# A nanobody against a MoaD/ThiS family protein

A lone tryptophan sits in a loop of this MoaD/ThiS family protein from Sphingomonadales, at a site that also takes in a helix and stretches of strand. This protein is the target for the nanobody examined here.

Target sequence: MTDGKEARLQIELCGRLADPCGRVVEIAVPDAGLSVTAMLAALEQTHPALRQPLARGRIRACINEVVAPRDAWVAPGDLVALFPPVSGG

Starting nanobody: EVQLVESGGGVVQPGGSLRLSCAASGFSSDYTTDYWYRQAAGIERELIATINLKGNTRYVDSVKGRFTISRDNSENTMYLQMNSLRAEDTGLYYCARFYSPLGPRTYWGQGTLVTVSS

Co-folded model of the target and the binder:
Amino acid sequence: MTDGKEARLQIELCGRLADPCGRVVEIAVPDAGLSVTAMLAALEQTHPALRQPLARGRIRACINEVVAPRDAWVAPGDLVALFPPVSGG
Amino acid sequence: EVQLVESGGGVVQPGGSLRLSCAASGFSSDYTTDYWYRQAAGIERELIATINLKGNTRYVDSVKGRFTISRDNSENTMYLQMNSLRAEDTGLYYCARFYSPLGPRTYWGQGTLVTVSS
């Protein structure tokens, strides 16, 4: 018996965020979806090497090519990309 | 230990109202997404409403305008206000919470029965 309806979400890690775990990672998420905030928490727990990079910066999330606030909804199948803050120059 | 406990189910006539509660314990306050599901006999469990920590909500079409999900973070409790109930709303209602700090997974209550009959 499955403990719930879980799906996989692929997250693209852009720029230096890709250094610890590569350009694309996967996490388990509810098939019903979740907030960006809950997604980031799941990402840190699934891939602990990302905890410090995600905590440091003003990480931006894009959902389906639109910059999204932390309360935005994410569903399995969405195109998710995370970006670090832009450095000068 | 984390736990979700539903209450408030019962028997009600069509057109009536019920308010379900889901008390959460053992969870820290951050990074949760909460859900209500229902399951009628012989049918797969159906998502009906979601709410995040900030109070943003989503509903399936069959309950929009009739059901309201809400959340009281200070009491670690979520609610489902069900108005204008119909026979097809009969079923076992489960709350669920996605929670990451113990490893990302969804936690489920045991369900509370709602029966809508004349």
């Amino acid at each position: 018996m499955t403990d719930g309806k879980e799906a996989r979400l692929q997250i693209e890690l852009c720029g230096r965020l890709a250094d610890p775990c590569g350009r694309v990672v996967e996490i388990a998420v509810p098939d019903a979806g979740l907030s960006v905030t809950a997604m980031l928490a799941a990402l840190e727990q699934t891939h602990p090497a990302l905890r410090q990079p995600l905590a440091r910066g003003r990480i931006r999330a894009c959902i389906n090519e639109v910059v999204a606030p932390r309360d935005a909804w994410v569903a399995p199948g969405d195109l998710v990309a995370l970006f670090p803050p832009v450095s000068g120059g | 230990e984390v736990q979700l406990v539903e209450s408030g189910g019962g028997v009600v006539q069509p057109g009536g109202s019920l308010r379900l509660s889901c008390a959460a314990s053992g969870f820290s306050s951050d990074y949760t997404t909460d859900y209500w599901y229902r399951q009628a006999a012989g049918i797969e469990r159906e998502l009906i409403a979601t709410i995040n920590l900030k109070g943003n909500t989503r509903y399936v079409d069959s309950v929009k305008g009739r059901f309201t999900i809400s959340r009281d973070n200070s009491e670690n409790t979520m609610y489902l206000q069900m108005n204008s109930l119909r026979a097809e709303d009969t079923g076992l209602y489960y709350c669920a919470r996605f929670y990451s700090p113990l490893g990302p997974r969804t936690y489920w209550g045991q369900g509370t029965l709602v029966t809508v009959s004349s």

All structures and effects are determined by computation rather than by experiment. Each variant is built from the best design so far, called the template, and compared with it. Mutations are always in the nanobody, whose binding loops are CDR1, CDR2 and CDR3. Numbering is sequential along each chain and follows no antibody scheme.

## 1. N52→D

N52→D replaces an amide with a carboxylate in CDR2. The starting design has no reliable pose, so the asparagine's contacts are unknown. The variant is predicted to associate with the target more readily and becomes the template. D52 rests against target S35, whose hydroxyl plausibly suits a strong hydrogen-bond acceptor.

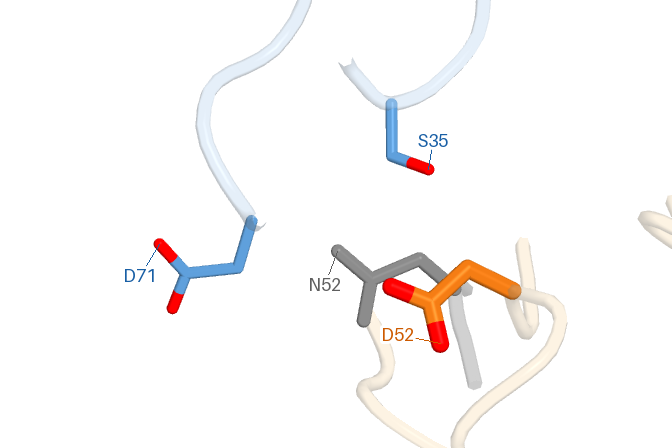
N52→D beside target S35 and D71, with the old side chain gray, the new one orange and target residues blue. In every panel, a dashed line is a polar contact in that particular model; the text follows the consensus of the predictions, so the two can differ.

## 2. F98→L

F98→L shrinks a CDR3 residue that lies against target V29, P30, L34 and A42. The computed verdict is strongly unfavorable, and the variant cannot be placed with confidence. Leucine is also hydrophobic, but it probably cannot cover this nonpolar patch as a broad ring does.

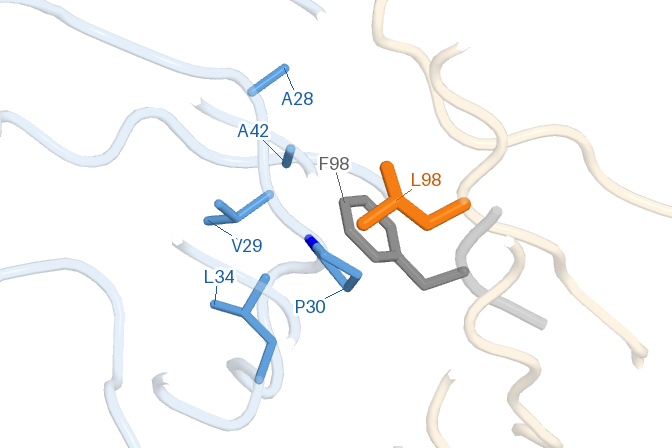
F98→L with target A28, V29, P30, L34 and A42.

## 3. R58→Y and Y107→E

R58→Y changes a CDR2 residue resting on target W73, while Y107→E changes a CDR3 residue that grazes target M1. The predicted effect on binding is severely detrimental. No dependable pose emerges, and the cost cannot be divided between the new ring and the new charge.

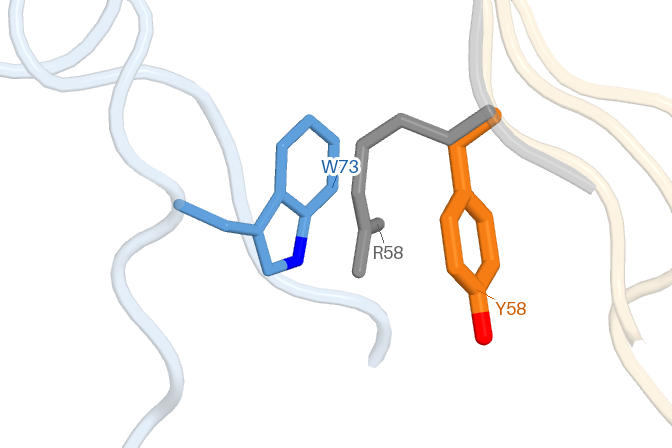
R58→Y near target W73, with the variant laid onto the template's pose.

## 4. D52→Y and R105→M

D52→Y replaces the aspartate beside target S35, and R105→M removes a CDR3 charge that only brushes target E6. The variant is modelled as much the weaker binder, with no settled pose. Crowding by tyrosine is a possible cause, although this pair does not isolate it.

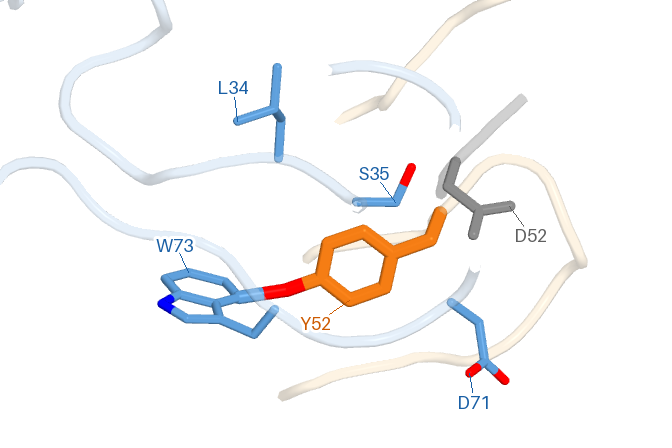
D52→Y with target L34, S35, D71 and W73.

## 5. P104→L and R105→E

P104→L replaces a CDR3 proline lying on target helix residues A42 and Q45, and R105→E reverses the charge near target E6. In the prediction, the variant performs worse than the template, and its placement is uncertain. Repulsion between the glutamates is conceivable, but either mutation could be responsible.

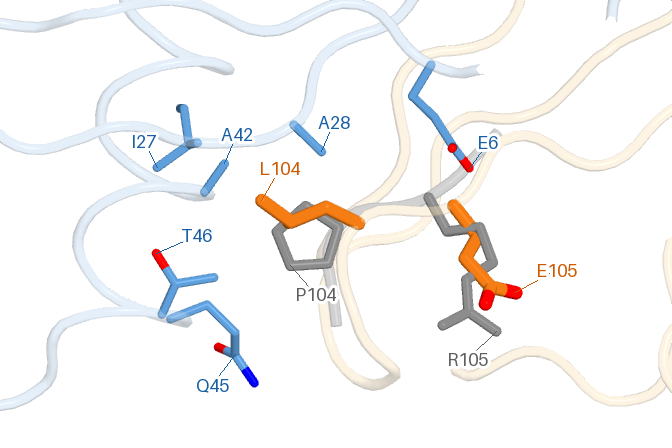
P104→L and R105→E with target E6, I27, A28, A42, Q45 and T46.

## 6. T50→F and R105→N

T50→F enlarges a CDR2 residue that touches target W73, and R105→N puts a neutral amide where arginine skims target E6. The variant is expected to associate less readily than the template. It lacks a reliable pose, so the idea that phenylalanine crowds the tryptophan remains a conjecture.

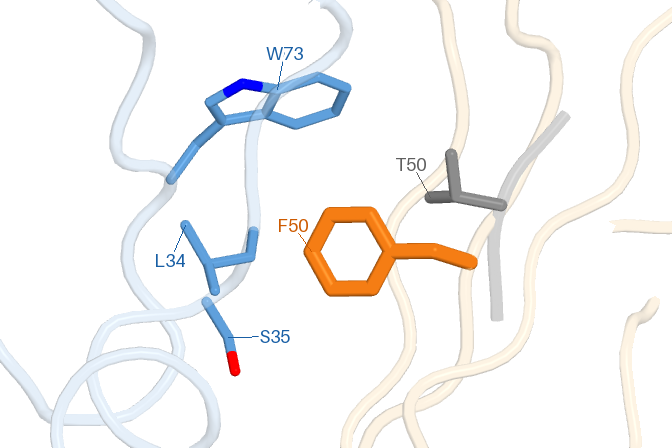
T50→F with target L34, S35 and W73.

## 7. R105→K and T106→R

R105→K and T106→R alter neighbors in CDR3. R105 hardly reaches target E6, whereas T106 lies against it and hydrogen-bonds to it through both backbone and side chain. The computed call is strongly unfavorable, and no convincing pose remains. Although arginine might seem a natural partner for glutamate, it may be unable to reproduce the close geometry of threonine.

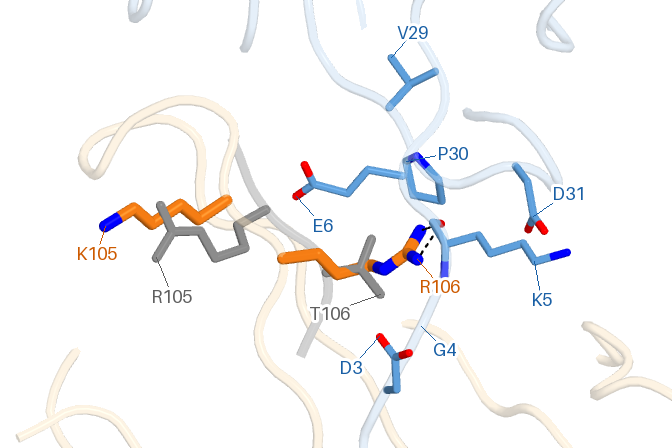
T106→R and R105→K with target D3, G4, K5, E6, V29, P30 and D31.

## 8. R58→L

R58→L removes the charge from a side chain resting on target W73. The predicted effect on binding is neutral, so the template still carries only N52→D. Leucine also lies against the tryptophan, suggesting that nonpolar contact is enough here. Elsewhere, binder D52 gains a hydrogen bond to target S35, and binder K54 and N56 meet target T37 and D71, respectively, while binder P104 loses its helix contacts.

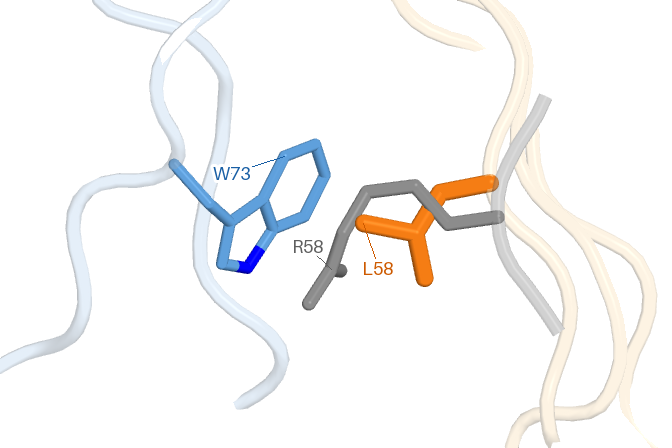
R58→L beside target W73.

## 9. S100→I and P104→L

S100→I replaces a CDR3 serine that skims target A41, A42 and Q45, and P104→L replaces the proline on target A42 and Q45. The variant is predicted to be the stronger binder, and both mutations enter the template.

I100 now packs against target A41, A42 and Q45, while L104 spans from target A28 in a strand to A42 and T46 in the helix. Branched hydrocarbon side chains probably suit this alanine-rich surface. The CDR2 contacts gained in variant 8 appear here too, while binder L47 leaves target A32 and binder F98 leaves target A42. Since P104→L also occurs in the unfavorable variant 5, its companion mutation evidently matters, and neither change can take sole credit.

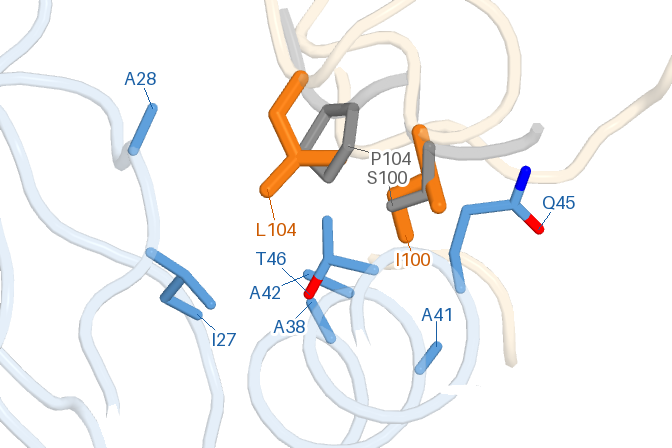
P104→L and S100→I with target I27, A28, A38, A41, A42, Q45 and T46.

## 10. I100→Q and L104→I

I100→Q makes the residue on target A41, A42 and Q45 polar, and L104→I moves the branch point of the residue on target A28, A42 and T46. The variant is computed to perform worse than the template. Q100 touches target A42 and hydrogen-bonds to the backbone of target A38, but I104 only grazes target E6 and A28. Binder W108 also meets target G4. The new interactions apparently do not repay the lost nonpolar packing.

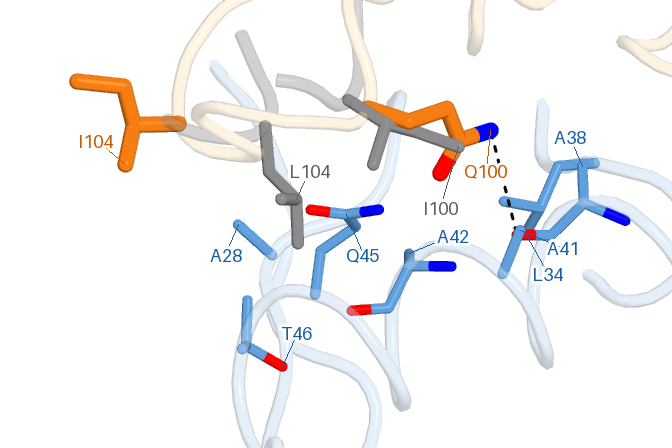
L104→I and I100→Q with target A28, L34, A38, A41, A42, Q45 and T46.

## 11. R105→K

R105→K keeps the positive charge on a residue in marginal contact with target T2 and E6. The variant is predicted to associate about as readily as the template and is not carried forward. Lysine still brushes target E6. This tolerance points to T106→R as the likelier problem in variant 7, although the template has since changed.

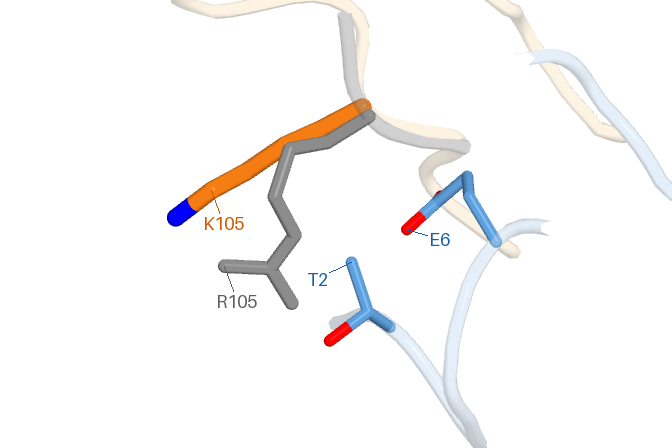
R105→K with target T2 and E6.

## 12. L53→T

L53→T shortens a CDR2 residue that covers target T37 and A38. The computed verdict is unfavorable. T53 makes no lasting target contact, probably because it is too short to reach the helix. Binder T32 picks up target A38, but binder Y35, D52 and I100 lose their packing against target W73, S35 and A41, respectively.

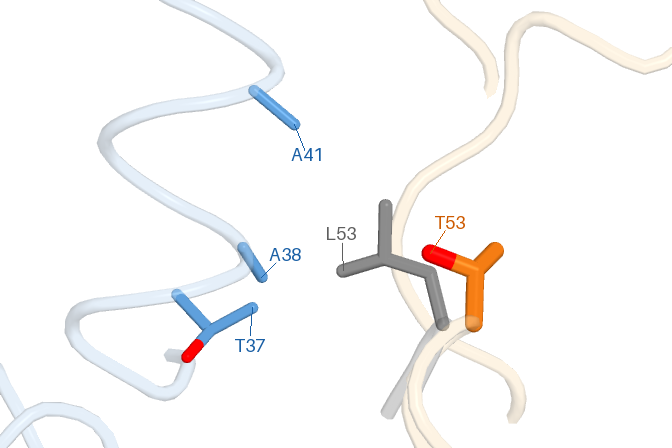
L53→T with target T37, A38 and A41.

## 13. P101→E

P101→E puts an acid in place of a CDR3 proline that just reaches target Q45. The predicted effect on binding is strongly favorable, and the mutation joins the template. E101 likewise only grazes target Q45, so the contacts do not explain the gain. Greater backbone freedom and altered charge are both untested possibilities.

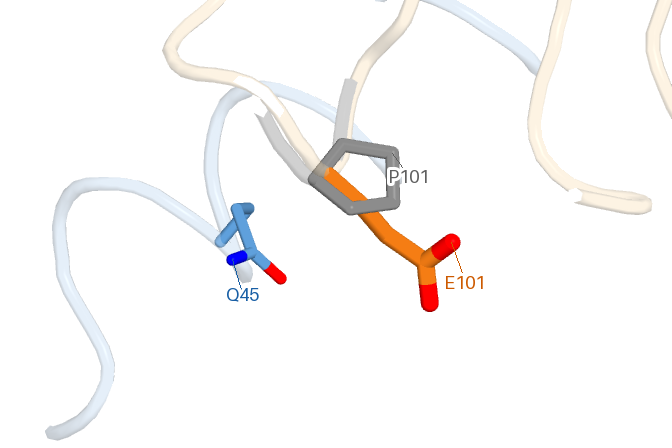
P101→E beside target Q45.

## 14. D52→Y

D52→Y, now made alone, replaces the aspartate that lies against target S35 and hydrogen-bonds to it. The variant is modelled as a far weaker binder and has no trustworthy pose. The position seems to need a compact polar group, and tyrosine alone could account for the result of variant 4.

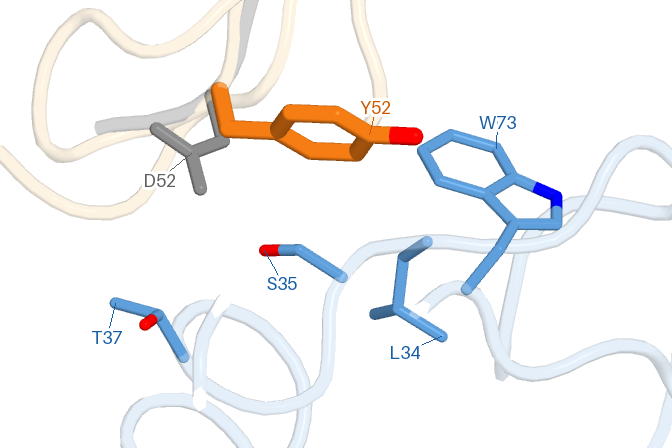
D52→Y near target L34, S35, T37 and W73, with the variant laid onto the template's pose.

## 15. R58→S and L104→Y

R58→S shortens the residue on target W73, and L104→Y enlarges the one nestled among target I27, A28, A42 and T46. In the prediction, the variant performs far worse than the template and cannot be reliably placed. Serine may leave the tryptophan uncovered, tyrosine may overfill its space, or both.

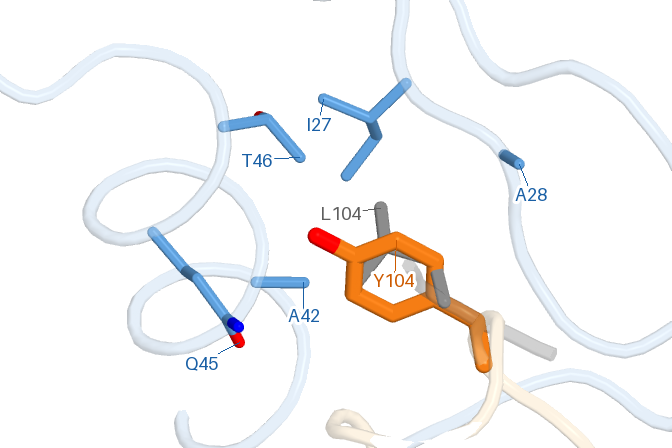
L104→Y with target I27, A28, A42, Q45 and T46.

## 16. F98→M

F98→M substitutes a flexible chain for the ring on target V29, P30 and L34. The variant is expected to associate far less readily than the template. M98 retains target P30 and L34 but misses V29. Binder I100 gains target A38, binder L104 trades target T46 for V29, and binder T106 loses its hydrogen bonds to target E6. Together with F98→L, this suggests that the ring both covers the patch and positions the rest of CDR3.

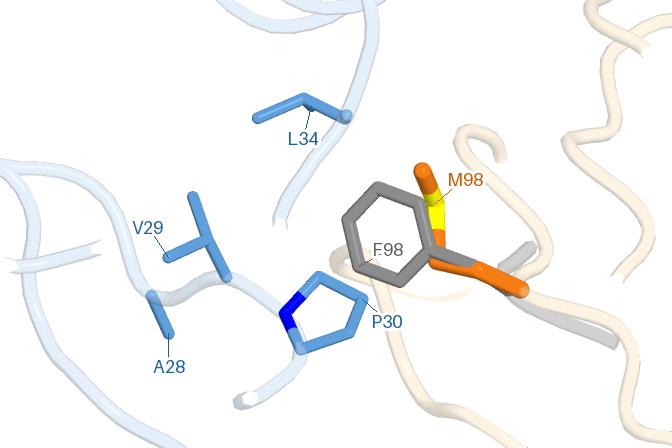
F98→M with target A28, V29, P30 and L34.

## 17. T50→S and L104→V

T50→S trims a residue on target W73, and L104→V trims the one among target I27, A28, A42 and T46. The computed call is strongly unfavorable. S50 still touches the tryptophan, whereas V104 packs only against target Q45, and binder R105 settles onto target E6. The lost reach between strand and helix is the likelier cause, although the mutations are not tested separately.

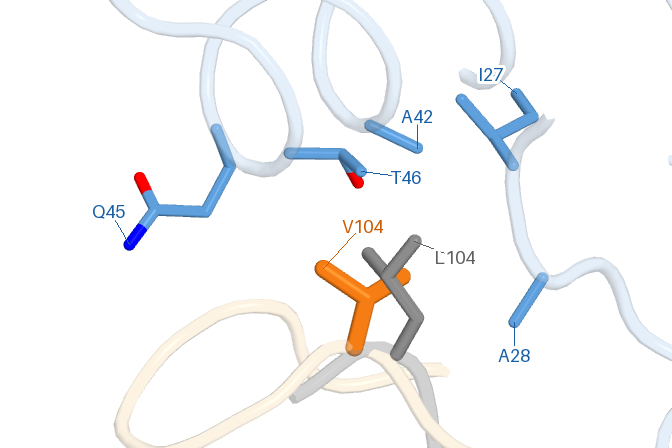
L104→V with target I27, A28, A42, Q45 and T46.

## What the target wants from a binder

The best design is variant 13, which carries N52→D, S100→I, P101→E and P104→L. It has a confidently modelled interface and is predicted to bind far better than the start.

Final nanobody: EVQLVESGGGVVQPGGSLRLSCAASGFSSDYTTDYWYRQAAGIERELIATIDLKGNTRYVDSVKGRFTISRDNSENTMYLQMNSLRAEDTGLYYCARFYIELGLRTYWGQGTLVTVSS

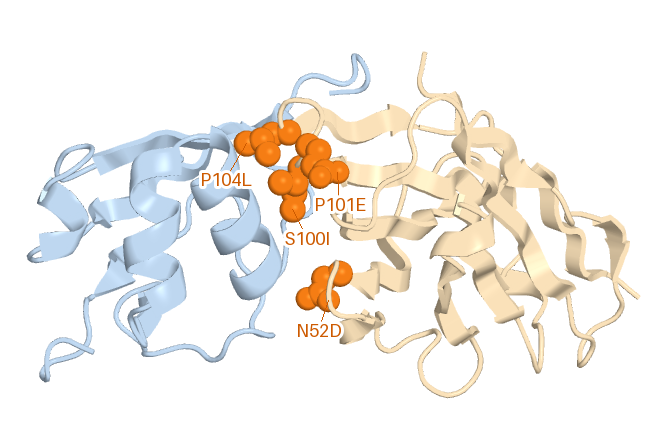
The final complex, with the target pale blue, the binder pale orange and side chains that differ from the start as orange spheres.

In CDR3, the predictions favor nonpolar side chains of particular shapes: phenylalanine at 98 over target V29, P30 and L34, and isoleucine at 100 along the helix, paired with leucine at 104 between helix and strand. Binder T106 adds hydrogen bonds to target E6. Glutamate is preferred to proline at 101 for reasons that remain unclear, while 105 accepts either arginine or lysine.

In CDR2, they favor aspartate at 52 against target S35 and leucine at 53 against target T37 and A38, with further contacts from binder K54 and N56. Target W73 is met by threonine at binder position 50 and by arginine or leucine at 58. Y35 of CDR1, which is never varied, also touches this tryptophan along with target P30 and A32, and hydrogen-bonds to the backbone of target G33.

The predictions argue most directly against removing the ring at binder position 98, placing tyrosine at 52 or shortening 53 to threonine. Paired mutations add more tentative warnings against aromatic rings at 50, 58 and 104, against valine or isoleucine at 104, and against arginine at 106. On this surface, a side chain's length and shape appear to matter as much as its hydrophobicity.